# Fitting a nanobody to an XdhC/CoxF maturation factor

An aspartate at the end of a helix, with a second aspartate just beyond it in a loop, gives this binding site an acidic centre flanked by small nonpolar residues and arginines. The target is a xanthine and CO dehydrogenase maturation factor of the XdhC/CoxF family from Paracoccaceae, possibly a single domain of it. All structures and binding verdicts here came from computation, not experiment.

Target sequence: MVVFGEGPEADGFAMLAAAAGYPVARPDRARPEEIDPRSAVVLFFHDHERELDILTAALDSDAFWIGAQGSRTAHARRCEGLQDRGVAKPAIDRVRGPIGLIPGTRDPRVLSISVLAEIIEAAR

Starting nanobody: QVQLQESGGGLVQPGGSLRLSCAASGSIRIILRMGWYRQTPGNQRELVATIFITGRTDYADSLKGRFTISRENAENTVYLQMNSLKPEDTAIYYCKYRVHIGRIDVEDYWGQGTQVTVSS

Computed backbone of the complex, before any changes:
Amino acid sequence: MVVFGEGPEADGFAMLAAAAGYPVARPDRARPEEIDPRSAVVLFFHDHERELDILTAALDSDAFWIGAQGSRTAHARRCEGLQDRGVAKPAIDRVRGPIGLIPGTRDPRVLSISVLAEIIEAAR
Amino acid sequence: QVQLQESGGGLVQPGGSLRLSCAASGSIRIILRMGWYRQTPGNQRELVATIFITGRTDYADSLKGRFTISRENAENTVYLQMNSLKPEDTAIYYCKYRVHIGRIDVEDYWGQGTQVTVSS
């Protein structure tokens, strides 16, 4: 797992994934050459500009799953922001959002389980 | 499963132009990147250009400015526009696709190669 972001959602997800036995990295930036096909990239950001920088780089990686936390409205704005930066539509379409199998949760613990389950399902 | 069809090679005079194309068909989940390589007899295959799913491009330094890689999203096709051709550009040109086929499986596929000959 490659986890970006700060705060309880990012921390909780990283702790849960590690406890389940997954390798977890929390780099300061996305380095696409260091992200392999067996990696999932997960963003838990509240800063729109920082999020788009990381997504743009991660979308050049071989990761099997790339997702970012947010509502449907936040996801639509994210996709528009990527388009405004000149990111091609096939790359934008790689971004999963809203993330997690359990819709509408505000509880970080439920979110962490829901997102981990989605990633595991995508890898099977 | 994935099949690549190259076209556009041939014989051209120095200073001329050619446009190579490579179309992919078959079961592809995601095209991560596409590229062109070339090979002369007795040498290793060398990178010419790469285009990423985001649209970002990388070129071999010696070829920048003369060659342009581009893609057609609707047709899963990559192009190489070769301008100001020189005899030293004579080679077999190969397209390469890097794709997700299954959920986590990444595979590289190569075209059969197309001959480009630059001579007076």
């Amino acid at each position: 797992m490659v986890v970006f972001g700060e705060g309880p959602e990012a921390d909780g997800f990283a702790m849960l994934a590690a406890a389940a036995g997954y390798p977890v990295a929390r780099p300061d930036r996305a380095r696409p050459e260091e992200i392999d096909p067996r990696s999932a990239v997960v963003l838990f950001f509240h800063d729109h500009e920082r999020e788009l920088d990381i997504l743009t780089a991660a979308l050049d990686s071989d990761a099997f799953w790339i997702g970012a936390q947010g509502s449907r409205t936040a996801h639509a704005r994210r996709c528009e922001g990527l388009q405004d930066r000149g990111v091609a539509k096939p790359a934008i379409d790689r971004v999963r959002g809203p993330i997690g199998l359990i819709p509408g949760t505000r509880d970080p613990r439920v979110l962490s389980i829901s997102v981990l389950a989605e990633i595991i399902e995508a890898a099977r | 499963q994935v099949q690549l069809q190259e076209s556009g090679g041939g014989l051209v005079q120095p200073g001329g132009s050619l446009r190579l194309s490579c179309a992919a068909s078959g079961s592809i989940r995601i095209i991560l990147r596409m590229g062109w390589y070339r090979q002369t007899p007795g040498n290793q295959r060398e990178l010419v250009a790469t285009i990423f799913i985001t649209g970002r491009t990388d070129y071999a330094d010696s070829l920048k400015g003369r060659f342009t890689i581009s893609r057609e999203n609707a047709e899963n096709t990559v192009y190489l526009q070769m301008n100001s051709l020189k005899p030293e550009d004579t080679a077999i040109y190969y397209c390469k696709y890097r794709v997700h086929i299954g959920r986590i499986d990444v595979e590289d596929y190569w075209g059969q190669g197309t001959q480009v000959t630059v001579s007076s």

Residues are numbered sequentially along each chain, not by an antibody scheme. In the starting model, the binder's CDR2 gathered around the target's Asp60, while CDR1 and CDR3 met at Asp62. CDR3 also reached the target's Pro37, Phe64 and C-terminal residues. Each variant was built on and compared with the template, the best design up to that point.

## 1. T54Y, R103I and V106Y

With T54Y, R103I and V106Y, the variant ranked far worse and was dropped. It had no reliable docked position, so only the old contacts offer clues. The binder's Thr54 had nestled against the target's Leu59, Val87 and Ala91, hydrogen bonding to Asp60 and, backbone to backbone, to Ala88. Tyrosine may be too bulky there, though the CDR3 substitutions could share the blame.

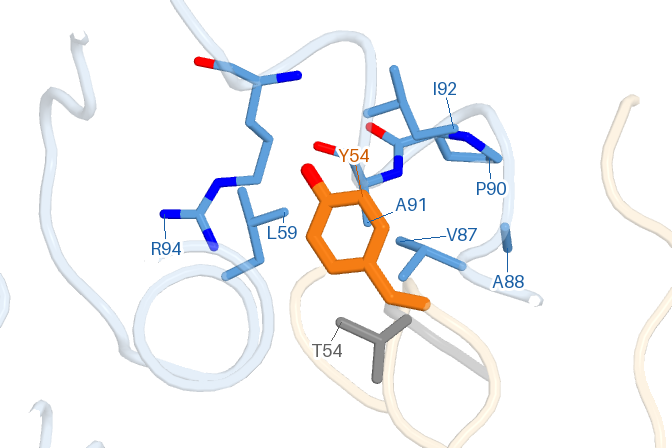
T54Y overlaid on the template's pose near Leu59, Val87 and Ala91, with the old side chain gray, the new one orange and target residues blue. The close-ups each come from a single predicted structure, whose polar contacts are dashed; a bond that most other predictions lack is treated as absent in the text.

## 2. R103P

R103P ranked better and became the template. In CDR3, Arg103 had hydrogen bonded to the backbone of the target's Glu121 and Arg124 and lain against Ala122 through Arg124. Proline kept only the packing with Ala123 and Arg124, while the binder's His100 gained contact with the target's Pro37. A compact, nonpolar residue may suit this spot better than a long cation beside another arginine.

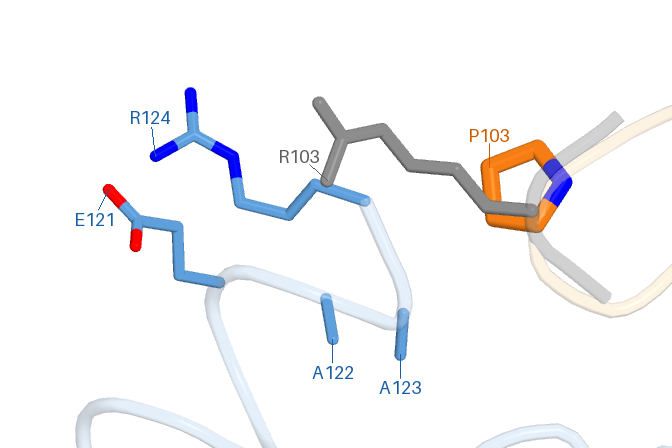
R103P beside the target's Glu121 through Arg124.

## 3. I53L, T54S and P103I

Combining I53L, T54S and P103I put the variant far behind in the prediction, and it was discarded. No dependable pose emerged. The binder's Ile53 had rested on the target's Pro90, Ala91 and Arg94, and leucine branches differently. Serine retains threonine's hydroxyl but lacks its methyl group. Either could have loosened CDR2, but their effects cannot be separated from that of replacing Pro103.

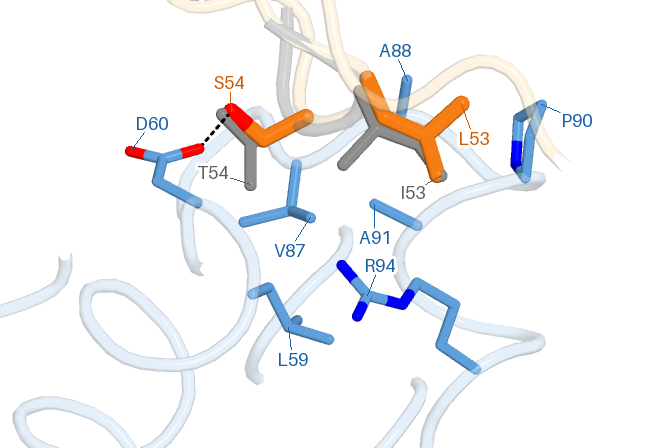
T54S and I53L near the target's Asp60, Pro90 and Ala91.

## 4. F52Y, I53M and P103M

The modelled interface deteriorated sharply with F52Y, I53M and P103M, so the template stayed. The binder's Tyr52 still lay against Asp60, and Met103 added contact with Ala122. Met53, however, no longer reached the target's Arg94, and neighbouring Thr54 lost its backbone bond to Ala88 and its packing with Ala91. The binder's Asn73 also left Pro90. This suggests that CDR2 had slipped.

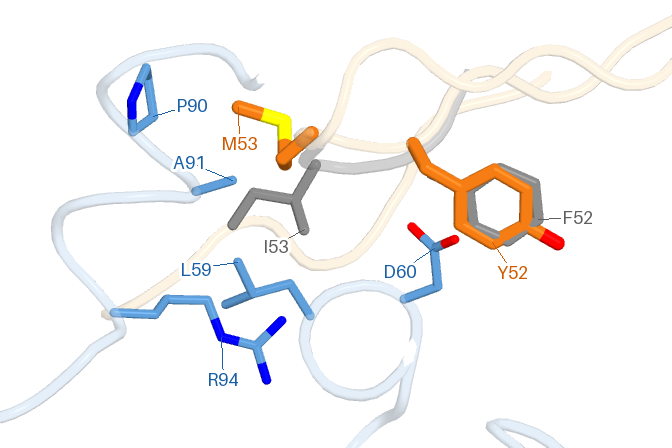
I53M and F52Y near the target's Asp60, Pro90, Ala91 and Arg94.

## 5. R98Y, H100M and I104Y

Predicted affinity decreased with R98Y, H100M and I104Y, and none was kept. The binder's Arg98 traded its salt bridge with Asp62 for a neutral hydrogen bond and packing. Met100 still touched the target's Phe64 but lost Pro37 and the bond to Asp62's backbone. Tyr104 kept isoleucine's partners, while the binder's Ile30 parted from Arg94. Weaker polar pairing around Asp62 is a plausible cause.

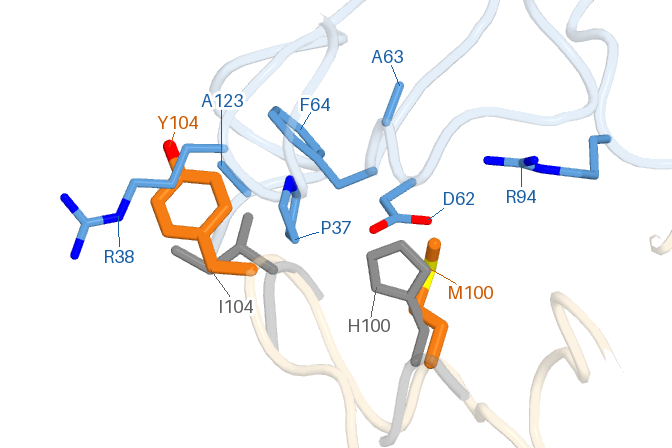
I104Y and H100M near the target's Arg38, Asp62 and Phe64.

## 6. I104V

I104V ranked about level with the template and was not adopted. Although a carbon smaller, valine met the same target residues: Arg38, Phe64 and Ala123. This patch apparently did not need isoleucine's full length.

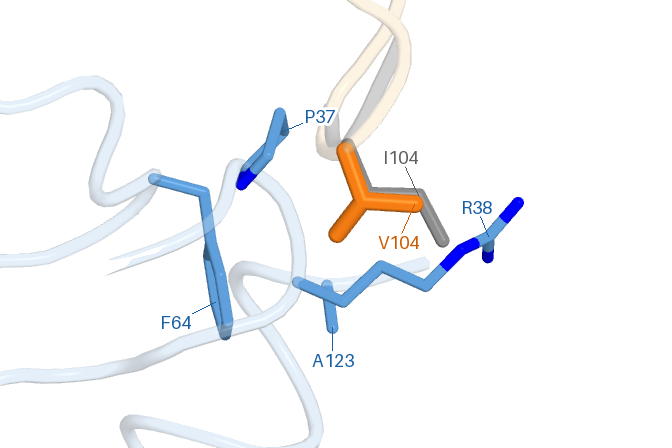
I104V among the target's Pro37, Arg38, Phe64 and Ala123.

## 7. I30L and F52Y

The pair I30L and F52Y came out ahead in the prediction, and both were carried forward. In CDR1, Leu30 leaned on the target's Arg94 as isoleucine had, and Tyr52 kept phenylalanine's contact with Asp60. The binder's Asn73 and His100 lost touch with Pro90 and Pro37, respectively. Leucine might fit the arginine's nonpolar stem better, but the contacts do not explain the gain.

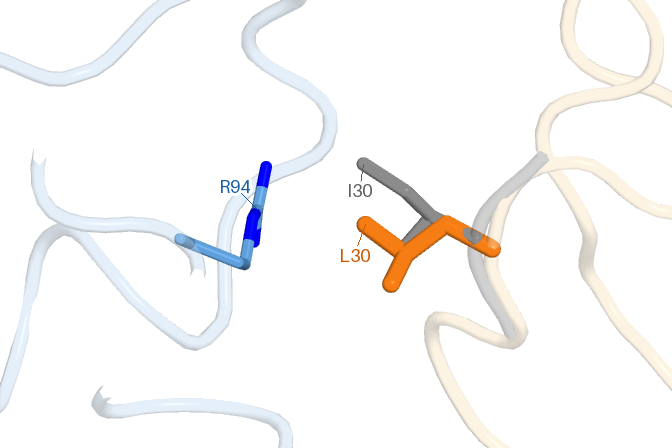
I30L next to the target's Arg94.

## 8. R33H, I53D and T54Y

R33H, I53D and T54Y together ranked far worse, leaving the template in place. The model found no convincing way to dock this variant. The binder's Arg33 had formed a salt bridge with Asp62, which shorter, mostly neutral histidine would struggle to replace. Asp53 brought a charge to the nonpolar Pro90 and Ala91 surface, and Tyr54 again risked crowding. Any of these could have contributed.

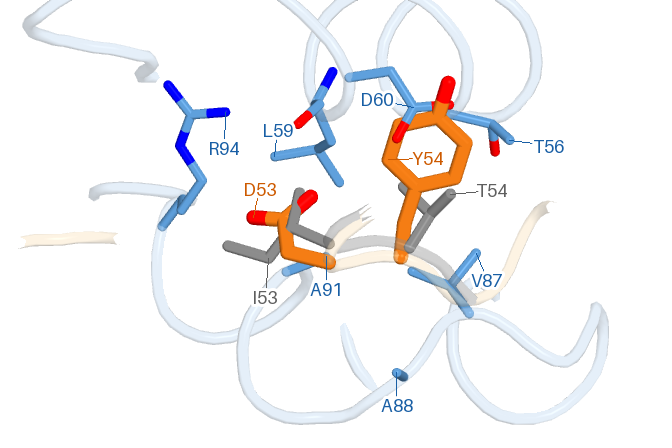
T54Y and I53D overlaid on the template's pose near the target's Leu59, Asp60, Ala91 and Arg94.

## 9. T57L, H100R and I104L

The modelled interface improved with T57L, H100R and I104L, giving a new template. The binder's position 57 had no lasting target contact before or after. Arg100, like histidine, bonded to the backbone of Asp62 and Ala63 and rested on Phe64, and Leu104 kept isoleucine's neighbours. Arginine's reach and charge may suit those backbone carbonyls, but with the partners unchanged, no single substitution can take the credit.

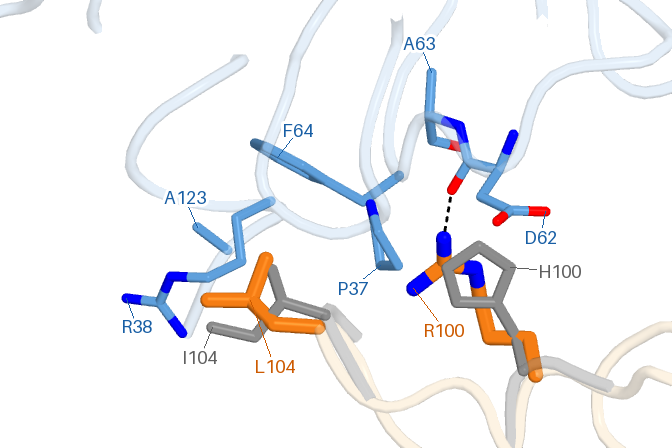
H100R and I104L near the target's Asp62, Ala63, Phe64 and Ala123.

## 10. M34V and Y52F

M34V with Y52F left predicted affinity essentially unchanged, and the template was retained. The binder's residue 34 stayed out of the interface, and Phe52 covered Asp60 as tyrosine had. The hydroxyl seemed dispensable, hinting that Leu30 mattered more in variant 7.

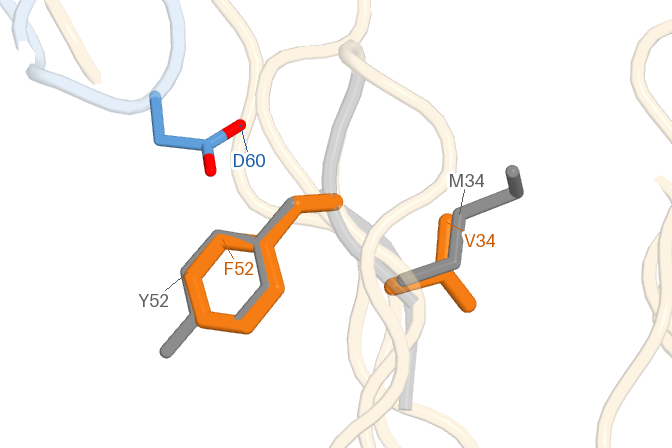
Y52F and M34V, shown with the target's Asp60.

## 11. R100A

On its own, R100A ranked worse and was rejected. Alanine lost the hydrogen bonds to the backbone of the target's Asp62 and Ala63, along with the packing on Phe64. The binder's position 100 therefore appears to need a side chain that can reach this loop and donate hydrogen bonds.

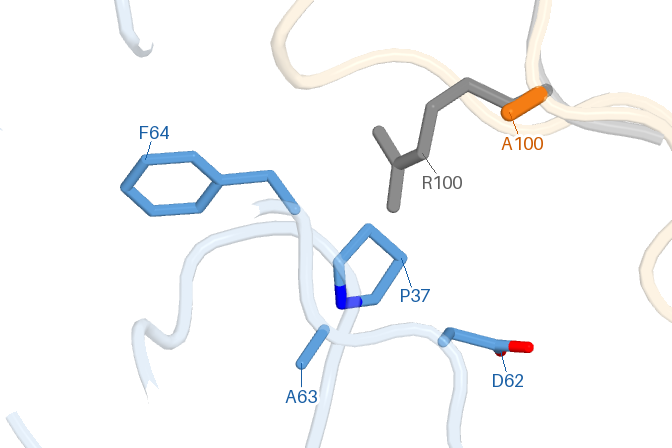
R100A facing the target's Pro37, Asp62, Ala63 and Phe64.

## 12. L30Y and P103L

A variant carrying L30Y and P103L fell far behind in the prediction and was set aside. Tyr30 still met the target's Arg94, but Leu103 only grazed Phe64, Ala122 and Arg124, where proline had sat against Ala123 and Arg124. The binder's Arg100 ended up near the like-charged Arg94, and Thr54 lost a backbone hydrogen bond to Asp60. Either larger side chain may have displaced the binder.

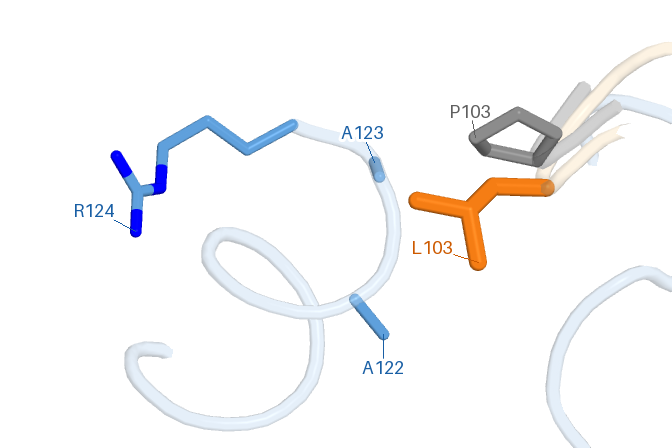
P103L beside the target's Ala122, Ala123 and Arg124.

## 13. V106D

Predicted affinity dropped steeply with V106D alone, so valine stayed. It had packed against the target's Pro37, whereas aspartate gave up that contact and placed a negative charge near Asp62. The binder's Leu32 and Leu104 lost Asp62 and Arg38, respectively, and its Arg100 approached the target's Arg94. Charge repulsion and lost nonpolar packing probably combined to unsettle the interface.

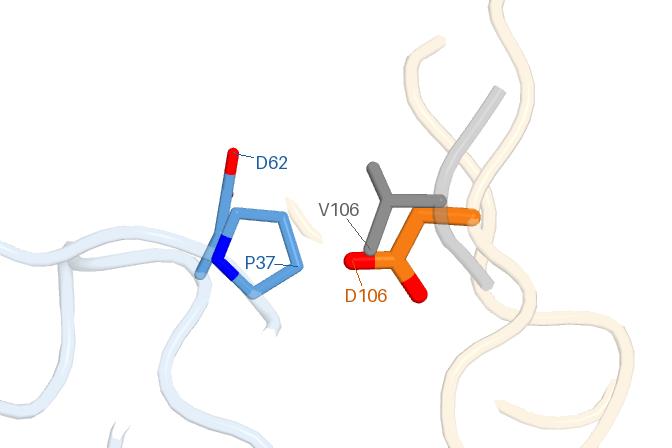
V106D near the target's Pro37 and Asp62.

## 14. M34V

Tested singly, M34V made no appreciable difference to the ranking and was not kept. Neither side chain had a steady target partner. This also made it unlikely that M34V had masked an effect of Y52F in variant 10.

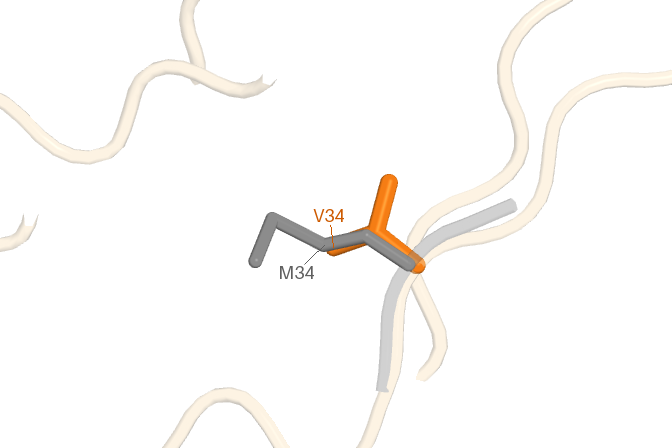
M34V, with no target residue close enough to draw.

## 15. L32F, I53V and P103T

With L32F, I53V and P103T, the modelled interface deteriorated greatly, and the template stood. The binder's Phe32 kept Asp62 and reached Arg94, which the shorter Val53 no longer touched. Thr103 retained proline's partners and added a hydrogen bond to Arg124's backbone. Meanwhile, Thr54 lost its backbone bond to Asp60, and Leu104 left Arg38. The new contacts apparently could not offset the wider disturbance.

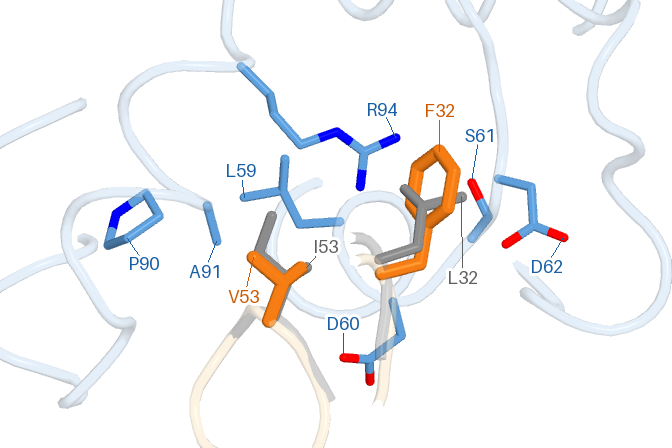
I53V and L32F near the target's Asp62, Pro90, Ala91 and Arg94.

## 16. P103V

P103V came out roughly even in the prediction, and proline was retained. Valine touched the target's Ala123 but not Arg124, and the binder's Ile53 lost Arg94. Proline's ring thus seemed unnecessary when another compact, nonpolar residue stood in. Losing the Ile53 contact with Arg94 was also tolerable, so that loss alone probably did not account for variants 4 and 15.

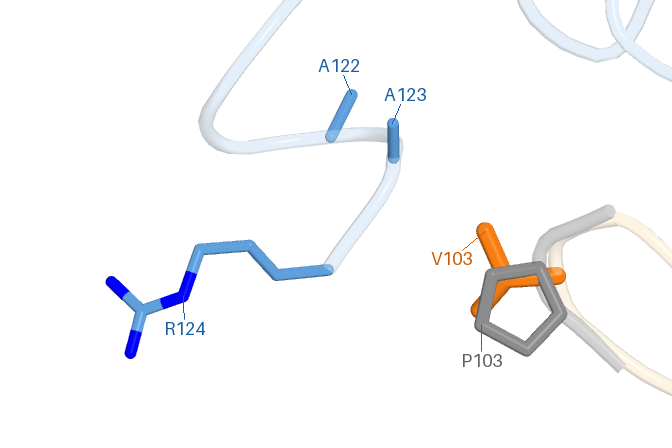
P103V beside the target's Ala122, Ala123 and Arg124.

## 17. Y52F and L104T

Pairing Y52F with L104T neither raised nor lowered predicted affinity much, and neither was adopted. Phe52 stayed on the target's Asp60, and Thr104 kept Arg38, Phe64 and Ala123 despite being smaller and more polar. The binder's Arg100 neared Arg94, and Thr54 lost its backbone bond to Asp60. Both shifts had accompanied large declines earlier, but evidently need not cause one.

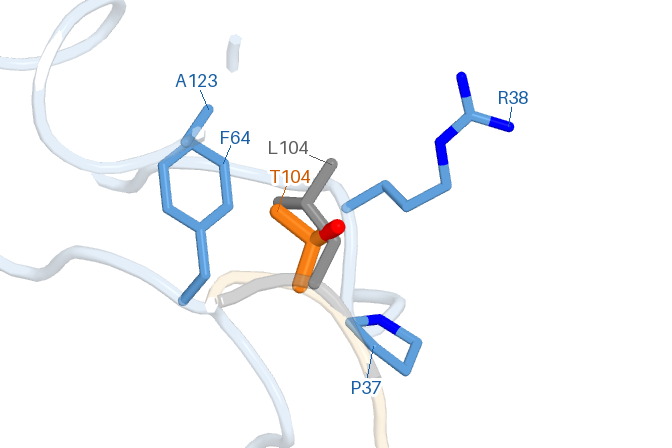
L104T among the target's Pro37, Arg38, Phe64 and Ala123.

## 18. R29L

R29L ranked much the same as the template, which was kept. This CDR1 position made no persistent target contact with either residue, which probably explains why removing its charge mattered so little.

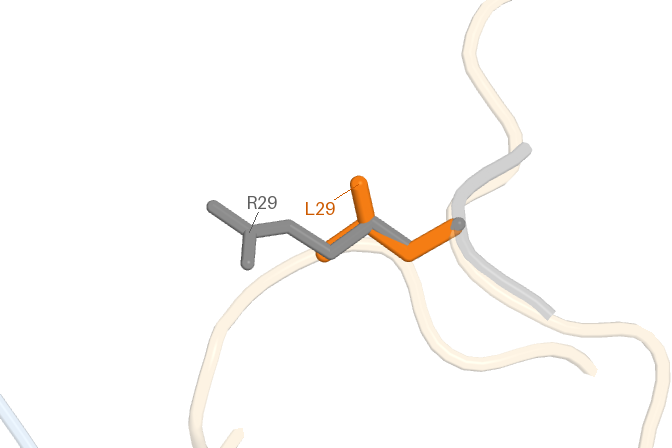
R29L, with no target residue near enough to show.

## What the predictions favor

The best design was variant 9, carrying I30L, F52Y, T57L, H100R, R103P and I104L. It ranked far better than the starting nanobody, and its interface was predicted with confidence.

Final sequence: QVQLQESGGGLVQPGGSLRLSCAASGSIRLILRMGWYRQTPGNQRELVATIYITGRLDYADSLKGRFTISRENAENTVYLQMNSLKPEDTAIYYCKYRVRIGPLDVEDYWGQGTQVTVSS

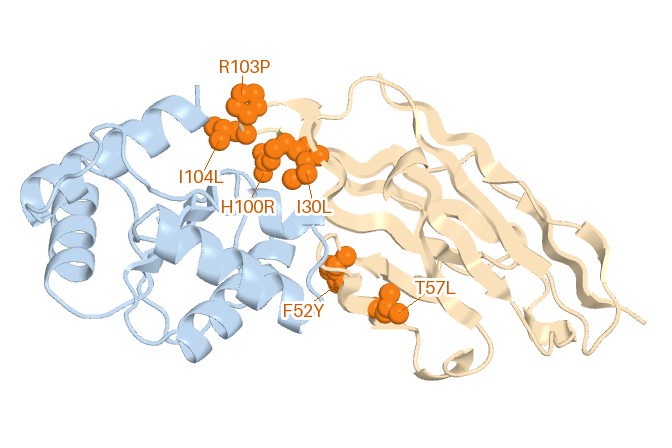
The final complex, with the target pale blue, the binder pale orange and side chains that differ from the start as orange spheres.

The predictions favor positive charge and hydrogen bond donors around the target's acidic centre. The binder's Arg56 paired with Asp60, Arg33 and Arg98 paired with Asp62, and Arg100 held the backbone of Asp62 and Ala63. Of these, only Arg100 was tested alone, and Arg56 was never varied.

In CDR2, they favor an aromatic residue at 52 and keeping Ile53 and Thr54 against the target's Leu59, Val87, Pro90 and Ala91. Every variant altering 53 or 54 ranked far worse, though each carried other substitutions too.

Around the edges, the models favor modest nonpolar side chains on the binder: Leu30 against Arg94, Leu32 against Asp62, proline or valine at 103 against Ala123, and Val106 against Pro37. Position 104 tolerated isoleucine, leucine, valine and threonine, while the substitutions at 29 and 34 mattered little.

The clearest things to avoid are a negative charge at binder position 106 and trimming Arg100 to alanine. Extra bulk at 30, 32 or 54, or anything larger than valine at 103, also looks risky in these predictions.